# Mutating a minibinder against a formylglycine-generating enzyme family protein

Our target was a formylglycine-generating enzyme family protein from Cyanophyceae.

Target sequence: MLQYSSHFKNEVAPVENISWVDAIEFCDRLSKLTGRNYRLPSEAEWEYACLGGKSTRYYFGDKISSDFANYDGRFQYESEASVKYRDKTTPVGTFSPNNFGLYDMHGNVWEWCADPWHKDYRGRPTNASVWDLGGDPQYRVLRGGSWNHDAWECRATNRRKDPFVNWYNYYGFRIALSK

Starting binder: MRRRLTYRASSSIDGVFILQVERVPSDDPDEWKIRLSMSTPLDDGTRTVEETIVVLGPDGELVSVEETVEVVDDDD

In silico complex, binder last:
Amino acid sequence: MLQYSSHFKNEVAPVENISWVDAIEFCDRLSKLTGRNYRLPSEAEWEYACLGGKSTRYYFGDKISSDFANYDGRFQYESEASVKYRDKTTPVGTFSPNNFGLYDMHGNVWEWCADPWHKDYRGRPTNASVWDLGGDPQYRVLRGGSWNHDAWECRATNRRKDPFVNWYNYYGFRIALSK
Amino acid sequence: MRRRLTYRASSSIDGVFILQVERVPSDDPDEWKIRLSMSTPLDDGTRTVEETIVVLGPDGELVSVEETVEVVDDDD
């Protein structure tokens, strides 16, 4: 049975406390009800959307500060202009969007992608499809970092895996709609 | 507003759009309101905001889905 239980309930904020299974079931039920094709993005789709046409570490450039994203600023590996640890998610719109109009592609919550985990990119599809051949289907891909993870973990190219049933107050998702 | 939407979504690959998923506060503690949103820049510096509100019941069932579209326009 699909249930959502958000830890930070009193604001408009990213959904969190979500497993990959929960996200998949939400998309499946929404698709059936609406007749539309809602799903988790592939890892390739997520990364393309994150960068918004850029090739930098973050969509706003190669440097990060707490003025640009909600991340764990207590570890400073470069001279960053402003650092904070907010200890929670922030509302959408706290920071400027990328060139595609997307918010919070770096930090706030890790975001589930459809793909099972592969250790490297050998054999990945040449298009943006879900890479479902090979890999370890017990684990699914998370992207973007979170309010509880450092700046390096929030880079556009950084990847995380976790078992598809796990959930934390720093795991959420966004969805893809095929029209 | 009378603006024609001529912009192709820049966040898309072959007609796939990426949407934000957010929890919205609800007065009913047994109810989840989830907002799906897509913001698409237009050529004139405005953007469309498409919003879908999904209401889930206590067992996680989809209770309702409502959709809106708005153009955010500063000075036209």
């Amino acid at each position: 049975m699909l249930q959502y239980s958000s830890h930070f309930k009193n604001e408009v904020a990213p959904v969190e406390n979500i497993s990959w299974v929960d996200a998949i079931e939400f998309c499946d039920r929404l698709s059936k009800l609406t007749g539309r094709n809602y799903r988790l993005p592939s890892e390739a789709e997520w990364e393309y959307a994150c960068l918004g046409g850029k090739s930098t570490r973050y969509y706003f450039g190669d440097k990060i500060s707490s003025d640009f994203a909600n991340y764990d600023g207590r570890f400073q590996y470069e001279s960053e202009a402003s650092v904070k640890y907010r200890d929670k998610t922030t509302p959408v719109g706290t920071f400027s969007p990328n060139n595609f109009g997307l918010y919070d592609m770096h930090g706030n919550v890790w975001e589930w992608c459809a793909d099972p985990w592969h250790k490297d990119y050998r054999g990945r599809p040449t298009n943006a499809s879900v890479w479902d051949l090979g890999g370890d289907p017990q684990y699914r891909v998370l992207r973007g970092g979170s309010w509880n993870h450092d700046a390096w973990e929030c880079r556009a190219t950084n990847r995380r895996k976790d078992p598809f049933v796990n959930w934390y107050n720093y795991y959420g998702f966004r969805i893809a709609l095929s029209k | 507003m009378r603006r024609r939407l001529t912009y192709r979504a820049s966040s898309s690959i072959d007609g796939v759009f990426i949407l934000q998923v957010e929890r919205v506060p609800s007065d009913d503690p047994d109810e989840w309101k989830i907002r799906l949103s897509m913001s698409t820049p237009l050529d004139d510096g405005t953007r469309t905001v498409e919003e879908t509100i999904v209401v889930l019941g206590p067992d996680g069932e989809l209770v309702s889905v409502e959709e809106t579209v708005e153009v955010v326009d500063d000075d036209d």

Every structure here, and every verdict on binding drawn from it, was computed rather than measured.

## Step 1: P25Q/L36M

We began with P25Q/L36M, made on the starting design, our first template. Binder loop residue P25 rested against target E11, and strand residue L36 against target F26 and I175.

The pair was predicted to be damaging, so the template stayed. Q25 added a backbone hydrogen bond to target E11, and M36 also reached target L30. Those gains don't explain the result, though losing proline's rigidity may have mattered.

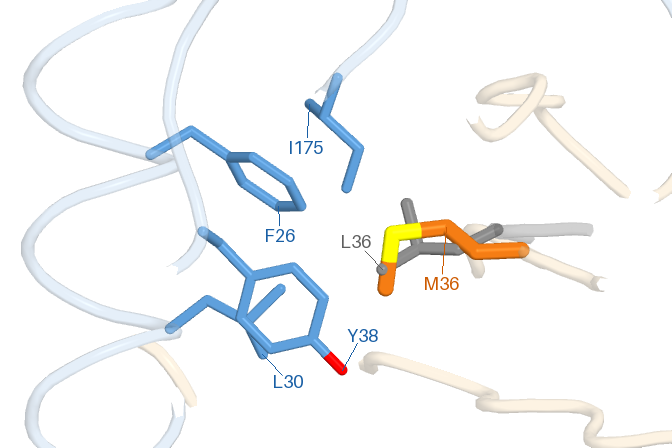
L36M beside target F26, L30, Y38 and I175, with the old side chain gray, the new one orange and target residues blue. In every panel, a dashed line is a polar contact in that particular model; a bond that most other predictions lack is treated as absent in the text.

## Step 2: S10A/G15L

Next came S10A/G15L. On the binder's first strand, S10 touched target F100, while loop residue G15 made a backbone hydrogen bond to target K179.

These mutations were predicted to be tolerated, and the template stood. A10 let go of F100, but L15 kept the backbone bond, suggesting that neither original side chain was essential.

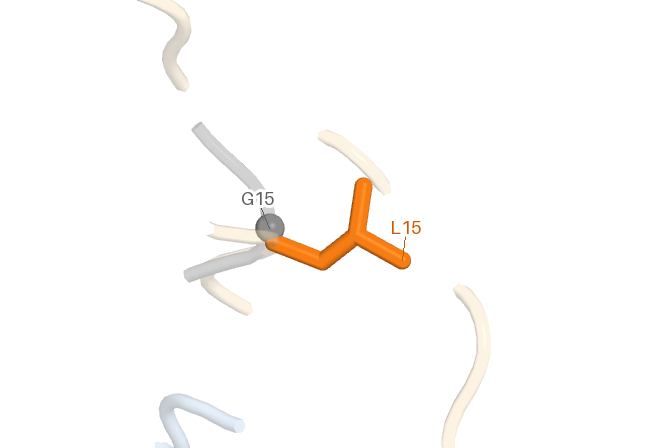
G15L, with no target residue near enough to draw.

## Step 3: E22K/R23M

E22K/R23M changed neighbors in a binder loop. E22 lay against target V12 and V92; R23 touched target S6 and K9 and bonded backbone to backbone with A13.

The prediction was severely damaging, and we kept the template. The binder shifted, K22 held only V92, and M23 met target Y4 and V15 without the A13 bond. Losing that anchor may have contributed, as may the charge reversal.

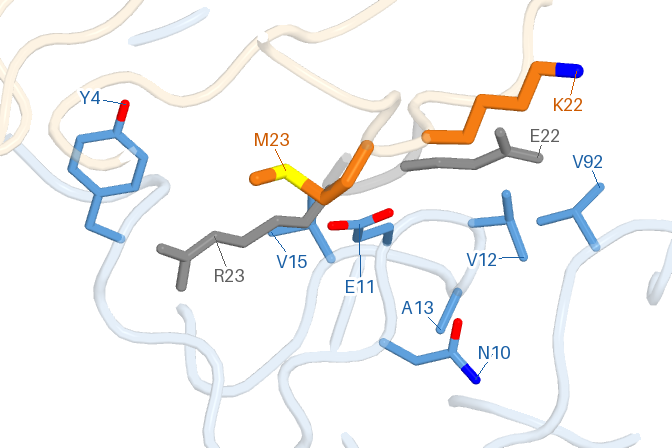
E22K/R23M near target Y4, V12, A13, V15 and V92.

## Step 4: S10V/R23Y

With S10V/R23Y, we revisited the binder serine beside target F100 and the arginine bonded to target A13.

This combination was predicted to be damaging and was dropped. V10 only grazed target Y48 and F100. Y23 kept the backbone bond and leaned on target Y4, S6 and V15, but binder L36 lost target F26. Perhaps the added bulk disturbed packing elsewhere.

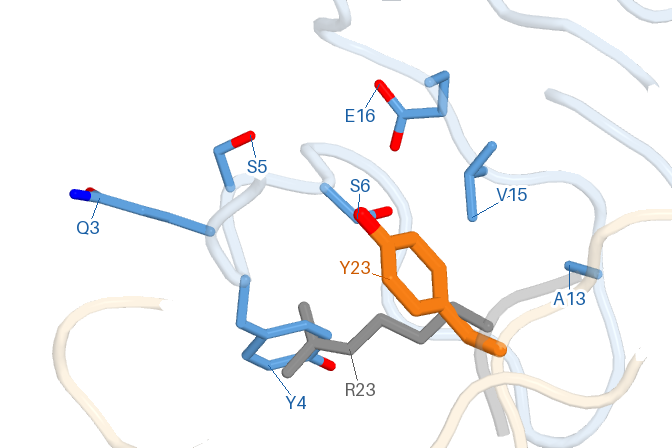
R23Y among target residues including Y4, S6, A13 and V15.

## Step 5: Q20Y/G60Y

Q20Y/G60Y introduced tyrosines at separate sites. Binder strand residue Q20 hydrogen-bonded to target R174 and the backbone of Y103, and loop residue G60 used its backbone to bond with target R29.

Together they were predicted to be highly damaging, leaving the template unchanged. Y20 settled among target P14, V92, Y103 and R174 and bonded to D104, while Y60 reached target L2, Q3 and Y4. But the binder moved, apparently accommodating the rings at the expense of contacts with target V12, F26 and A49.

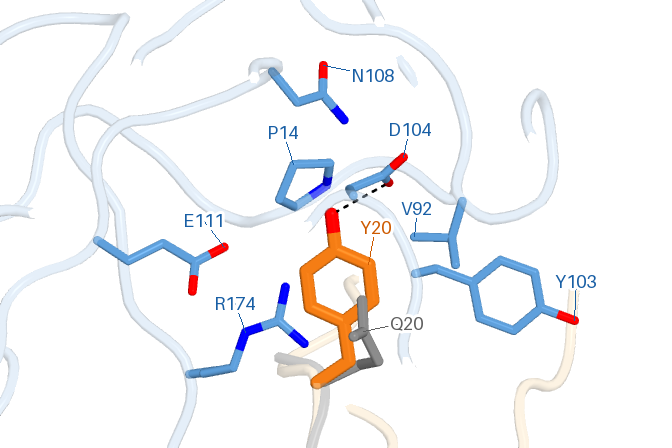
Q20Y near target P14, V92, Y103, D104 and R174.

## Step 6: V21P

Then came V21P. Just past the binder's second strand, V21 sat against target V15, F173, R174 and I175.

The mutation was predicted to be advantageous and gave us a new template. P21 retained all but V15, and binder M38 now touched target L177, although binder Q20 lost its hydrogen bonds. Proline restricts the backbone, so it plausibly steadied the loop against this largely hydrophobic patch.

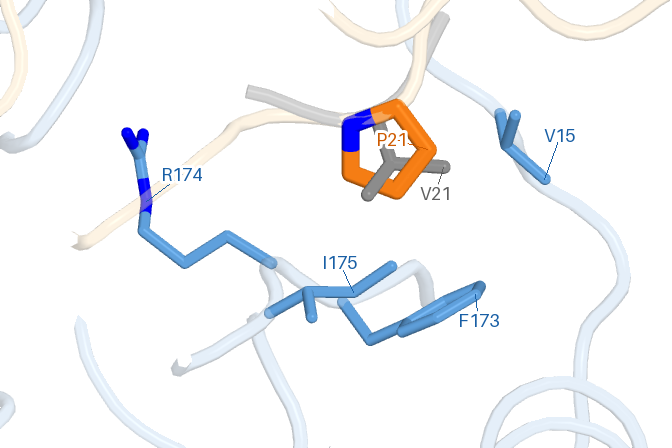
V21P against target V15, F173, R174 and I175.

## Step 7: L19I/L62I

L19I/L62I exchanged leucines for their isomer. Binder L19 paired its backbone with target I175 and touched L177; binder L62, in a loop, lay against target helix residues R29 and L33.

The predicted effect was advantageous, and both mutations entered the template. Each isoleucine kept the same partners, so the contacts offer little explanation. Isoleucine's preference for strands may have helped at position 19, but neither mutation was tested alone.

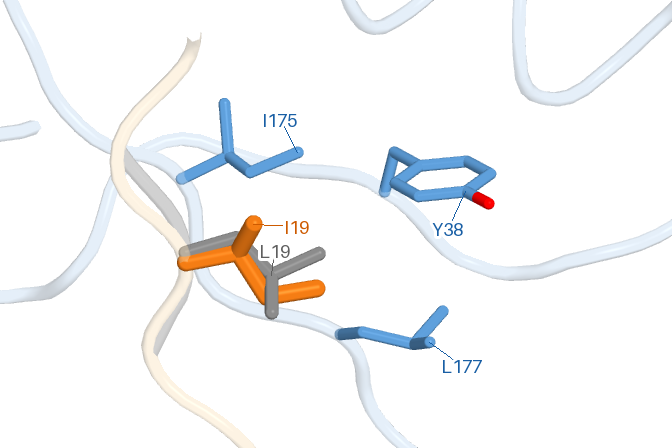
L19I beside target Y38, I175 and L177.

## Step 8: R23L/E67K

We moved to R23L/E67K. By now binder R23 made only its backbone bond to target A13, while E67, on the last strand, formed a salt bridge with target R36.

The pair was predicted to be tolerated, without displacing the template. L23 preserved the bond, and K67 put a positive charge near R36. That salt bridge therefore seemed dispensable.

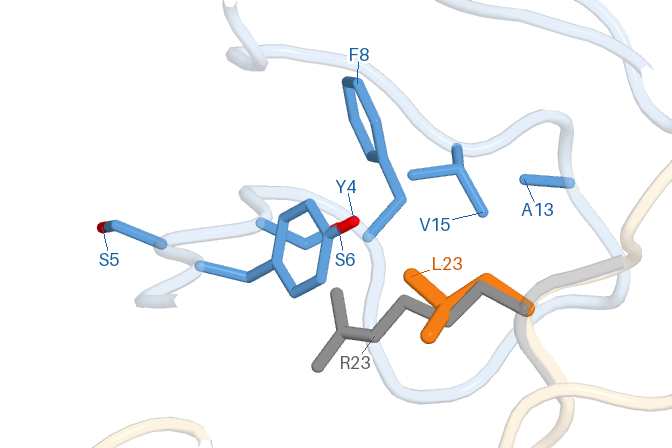
R23L near target Y4, S6, A13 and V15.

## Step 9: S39V

S39V altered a serine on the binder's third strand that had no consistent target partner.

Valine was predicted to be tolerated, and the template remained. It found no partner either, which probably explains why so little changed.

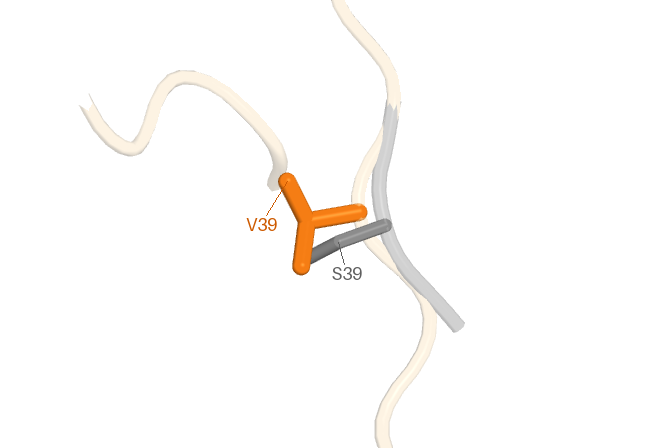
S39V, with no target residue within drawing range.

## Step 10: R23A

R23A trimmed the binder arginine whose backbone bonded to target A13.

On its own, this mutation was predicted to be neutral, so we retained the template. A23 made the same bond, good evidence that the backbone was doing the work here.

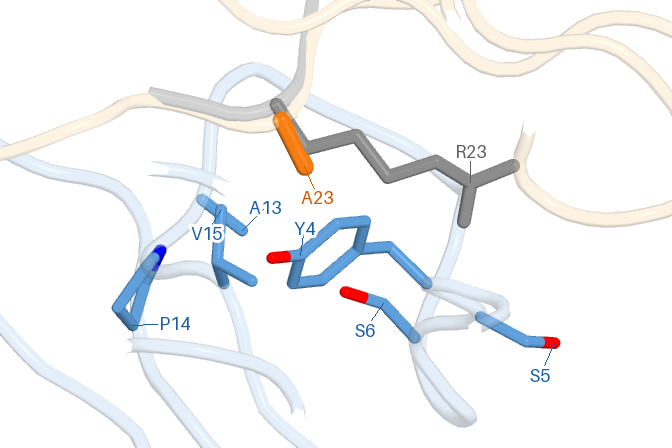
R23A near target S6, A13, P14 and V15.

## Step 11: I62Y

I62Y placed an aromatic ring where binder I62 touched target R29 and L33.

The larger residue was predicted to be tolerated but was not adopted. Y62 additionally touched target F26 and L30 and hydrogen-bonded to their backbone, while binder V54 lost L30. The helix surface seemed to have room for a ring without rewarding it.

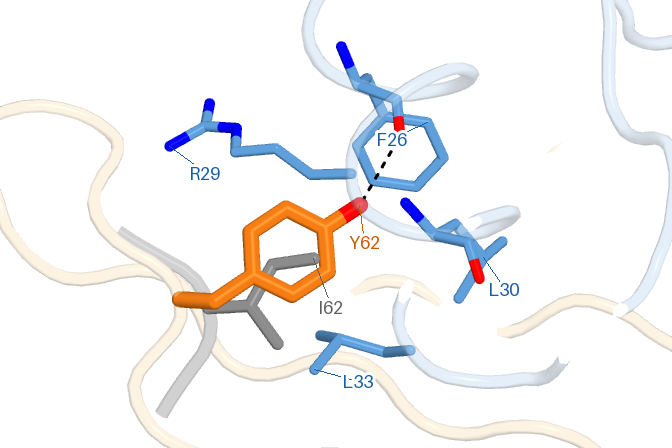
I62Y against target F26, R29, L30 and L33.

## Step 12: S12K/M38E

S12K/M38E introduced opposite charges on binder strands. S12 had no lasting target contact, and M38 rested on target L177.

The pair was predicted to be advantageous and was carried into the template. K12 remained unengaged, but E38 formed salt bridges with target R36 and K179. Binder E50 also bridged to K179, and binder Q20 bonded to target D104. Charge complementarity is the likely reason, though a contribution from K12 cannot be excluded.

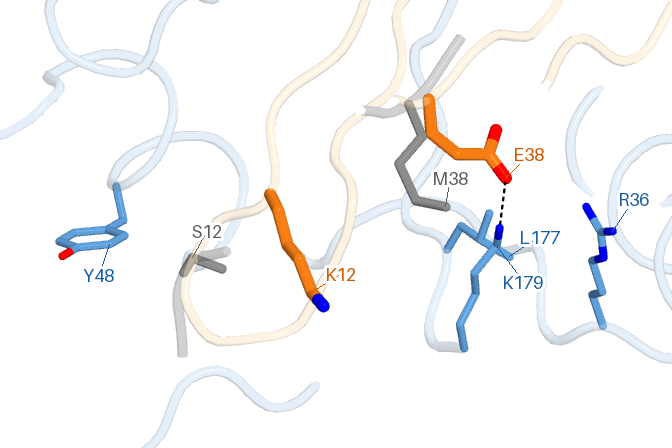
S12K/M38E with target R36, Y48, L177 and K179.

## Step 13: S10Y/P21L

In S10Y/P21L, binder S10 had been just brushing target L102, and P21 sat on target F173, R174 and I175.

These mutations were predicted to be strongly damaging, and the template held. Y10 reached target Y48 and F100, and L21 traded R174 for F26. The binder shifted, and its S11 lost a hydrogen bond to target F100. A looser loop, a bulky tyrosine or both could be responsible.

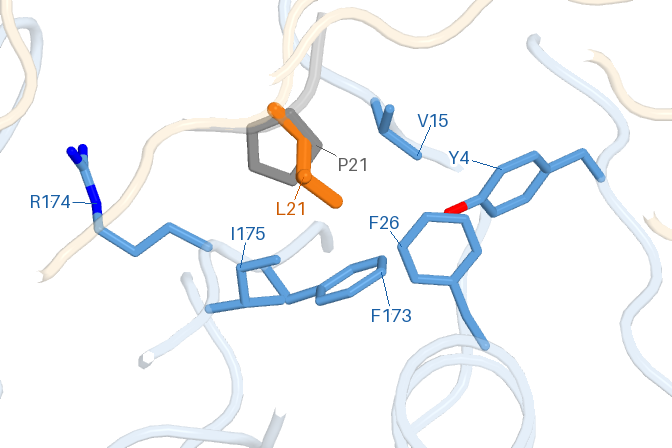
P21L among target residues including F26, F173, R174 and I175.

## Step 14: R23K/L36K

R23K/L36K put lysines at binder R23, bonded to target A13, and binder L36, nestled against target Y38 and I175.

Here the prediction was severely damaging, so the template was kept. K23 retained the bond, touched target V15 and gained a salt bridge with E16. However, K36 approached positively charged target R36, and the binder moved. Putting a like charge in a hydrophobic site is the more plausible cause.

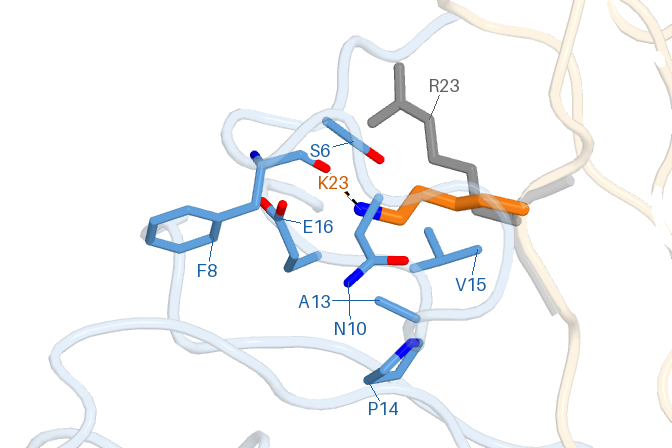
R23K near target A13, P14, V15 and E16.

## Step 15: R4A/R23N

R4A/R23N removed binder loop arginines: R4, with no regular target contact, and R23, with its backbone bond to target A13.

The pair was predicted to be damaging and was set aside. A4 stayed free, while N23 kept the bond, added another to target P14 and touched V15. Meanwhile binder Y7 and Q20 lost target V92, and Q20 lost D104. Local gains may again have cost contacts nearby.

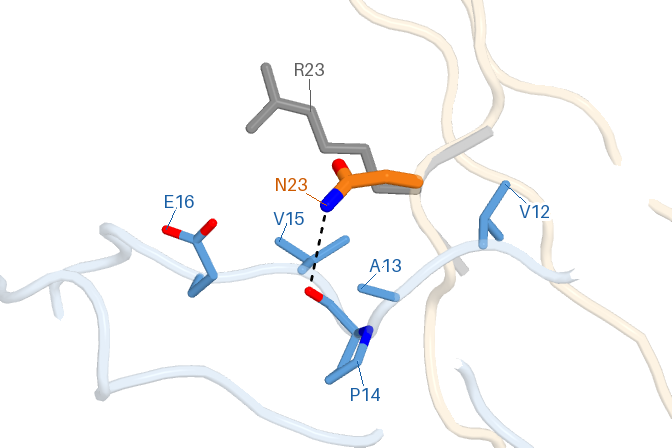
R23N beside target V12, A13, P14, V15 and E16.

## The resulting design

The best design was the template from step 12, carrying S12K/L19I/V21P/M38E/L62I. It was predicted to bind far better than the starting design, with a confidently modelled interface.

Final binder: MRRRLTYRASSKIDGVFIIQPERVPSDDPDEWKIRLSESTPLDDGTRTVEETIVVLGPDGEIVSVEETVEVVDDDD

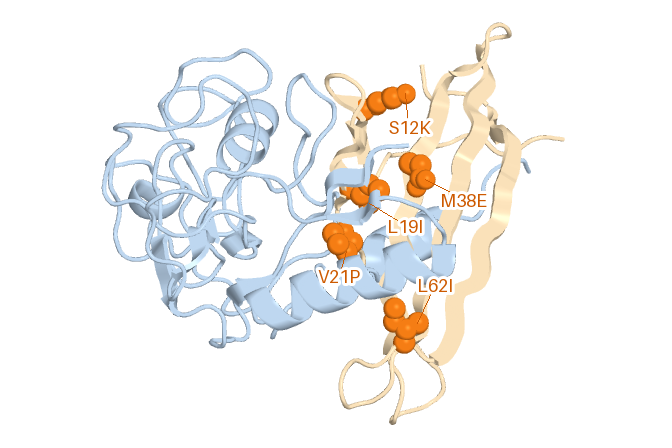
The final complex, with the target pale blue, the binder pale orange and mutated side chains as orange spheres.

## What this target wants

The predictions favored a binder strand paired with the target's own: binder F17 and I19 bonded backbone to backbone with target L177 and I175, while hydrophobic I18 covered target L102, R174 and A176. Just beyond, proline was favored at binder position 21, and Q20 offered a polar partner to target D104. Binder position 23 contributed its backbone bond to target A13, and alanine sufficed.

Around that core, the models favored hydrophobic side chains: binder I13 against target Y48, A49 and F100, binder L36 against target Y38 and I175, and binder I34, V54, L56 and I62 along the helix bearing target F26, L30 and L33. Target R36 and K179 were matched by acidic binder residues at 38 and 50, while the charge at 67 seemed optional.

The predictions argued against lysine at binder position 36, tyrosine at 10, 20 or 60, and changing E22 or P21, although each warning came from paired mutations. Above all, extra contacts were no guarantee: every step that shifted the binder's position was predicted to be severely damaging.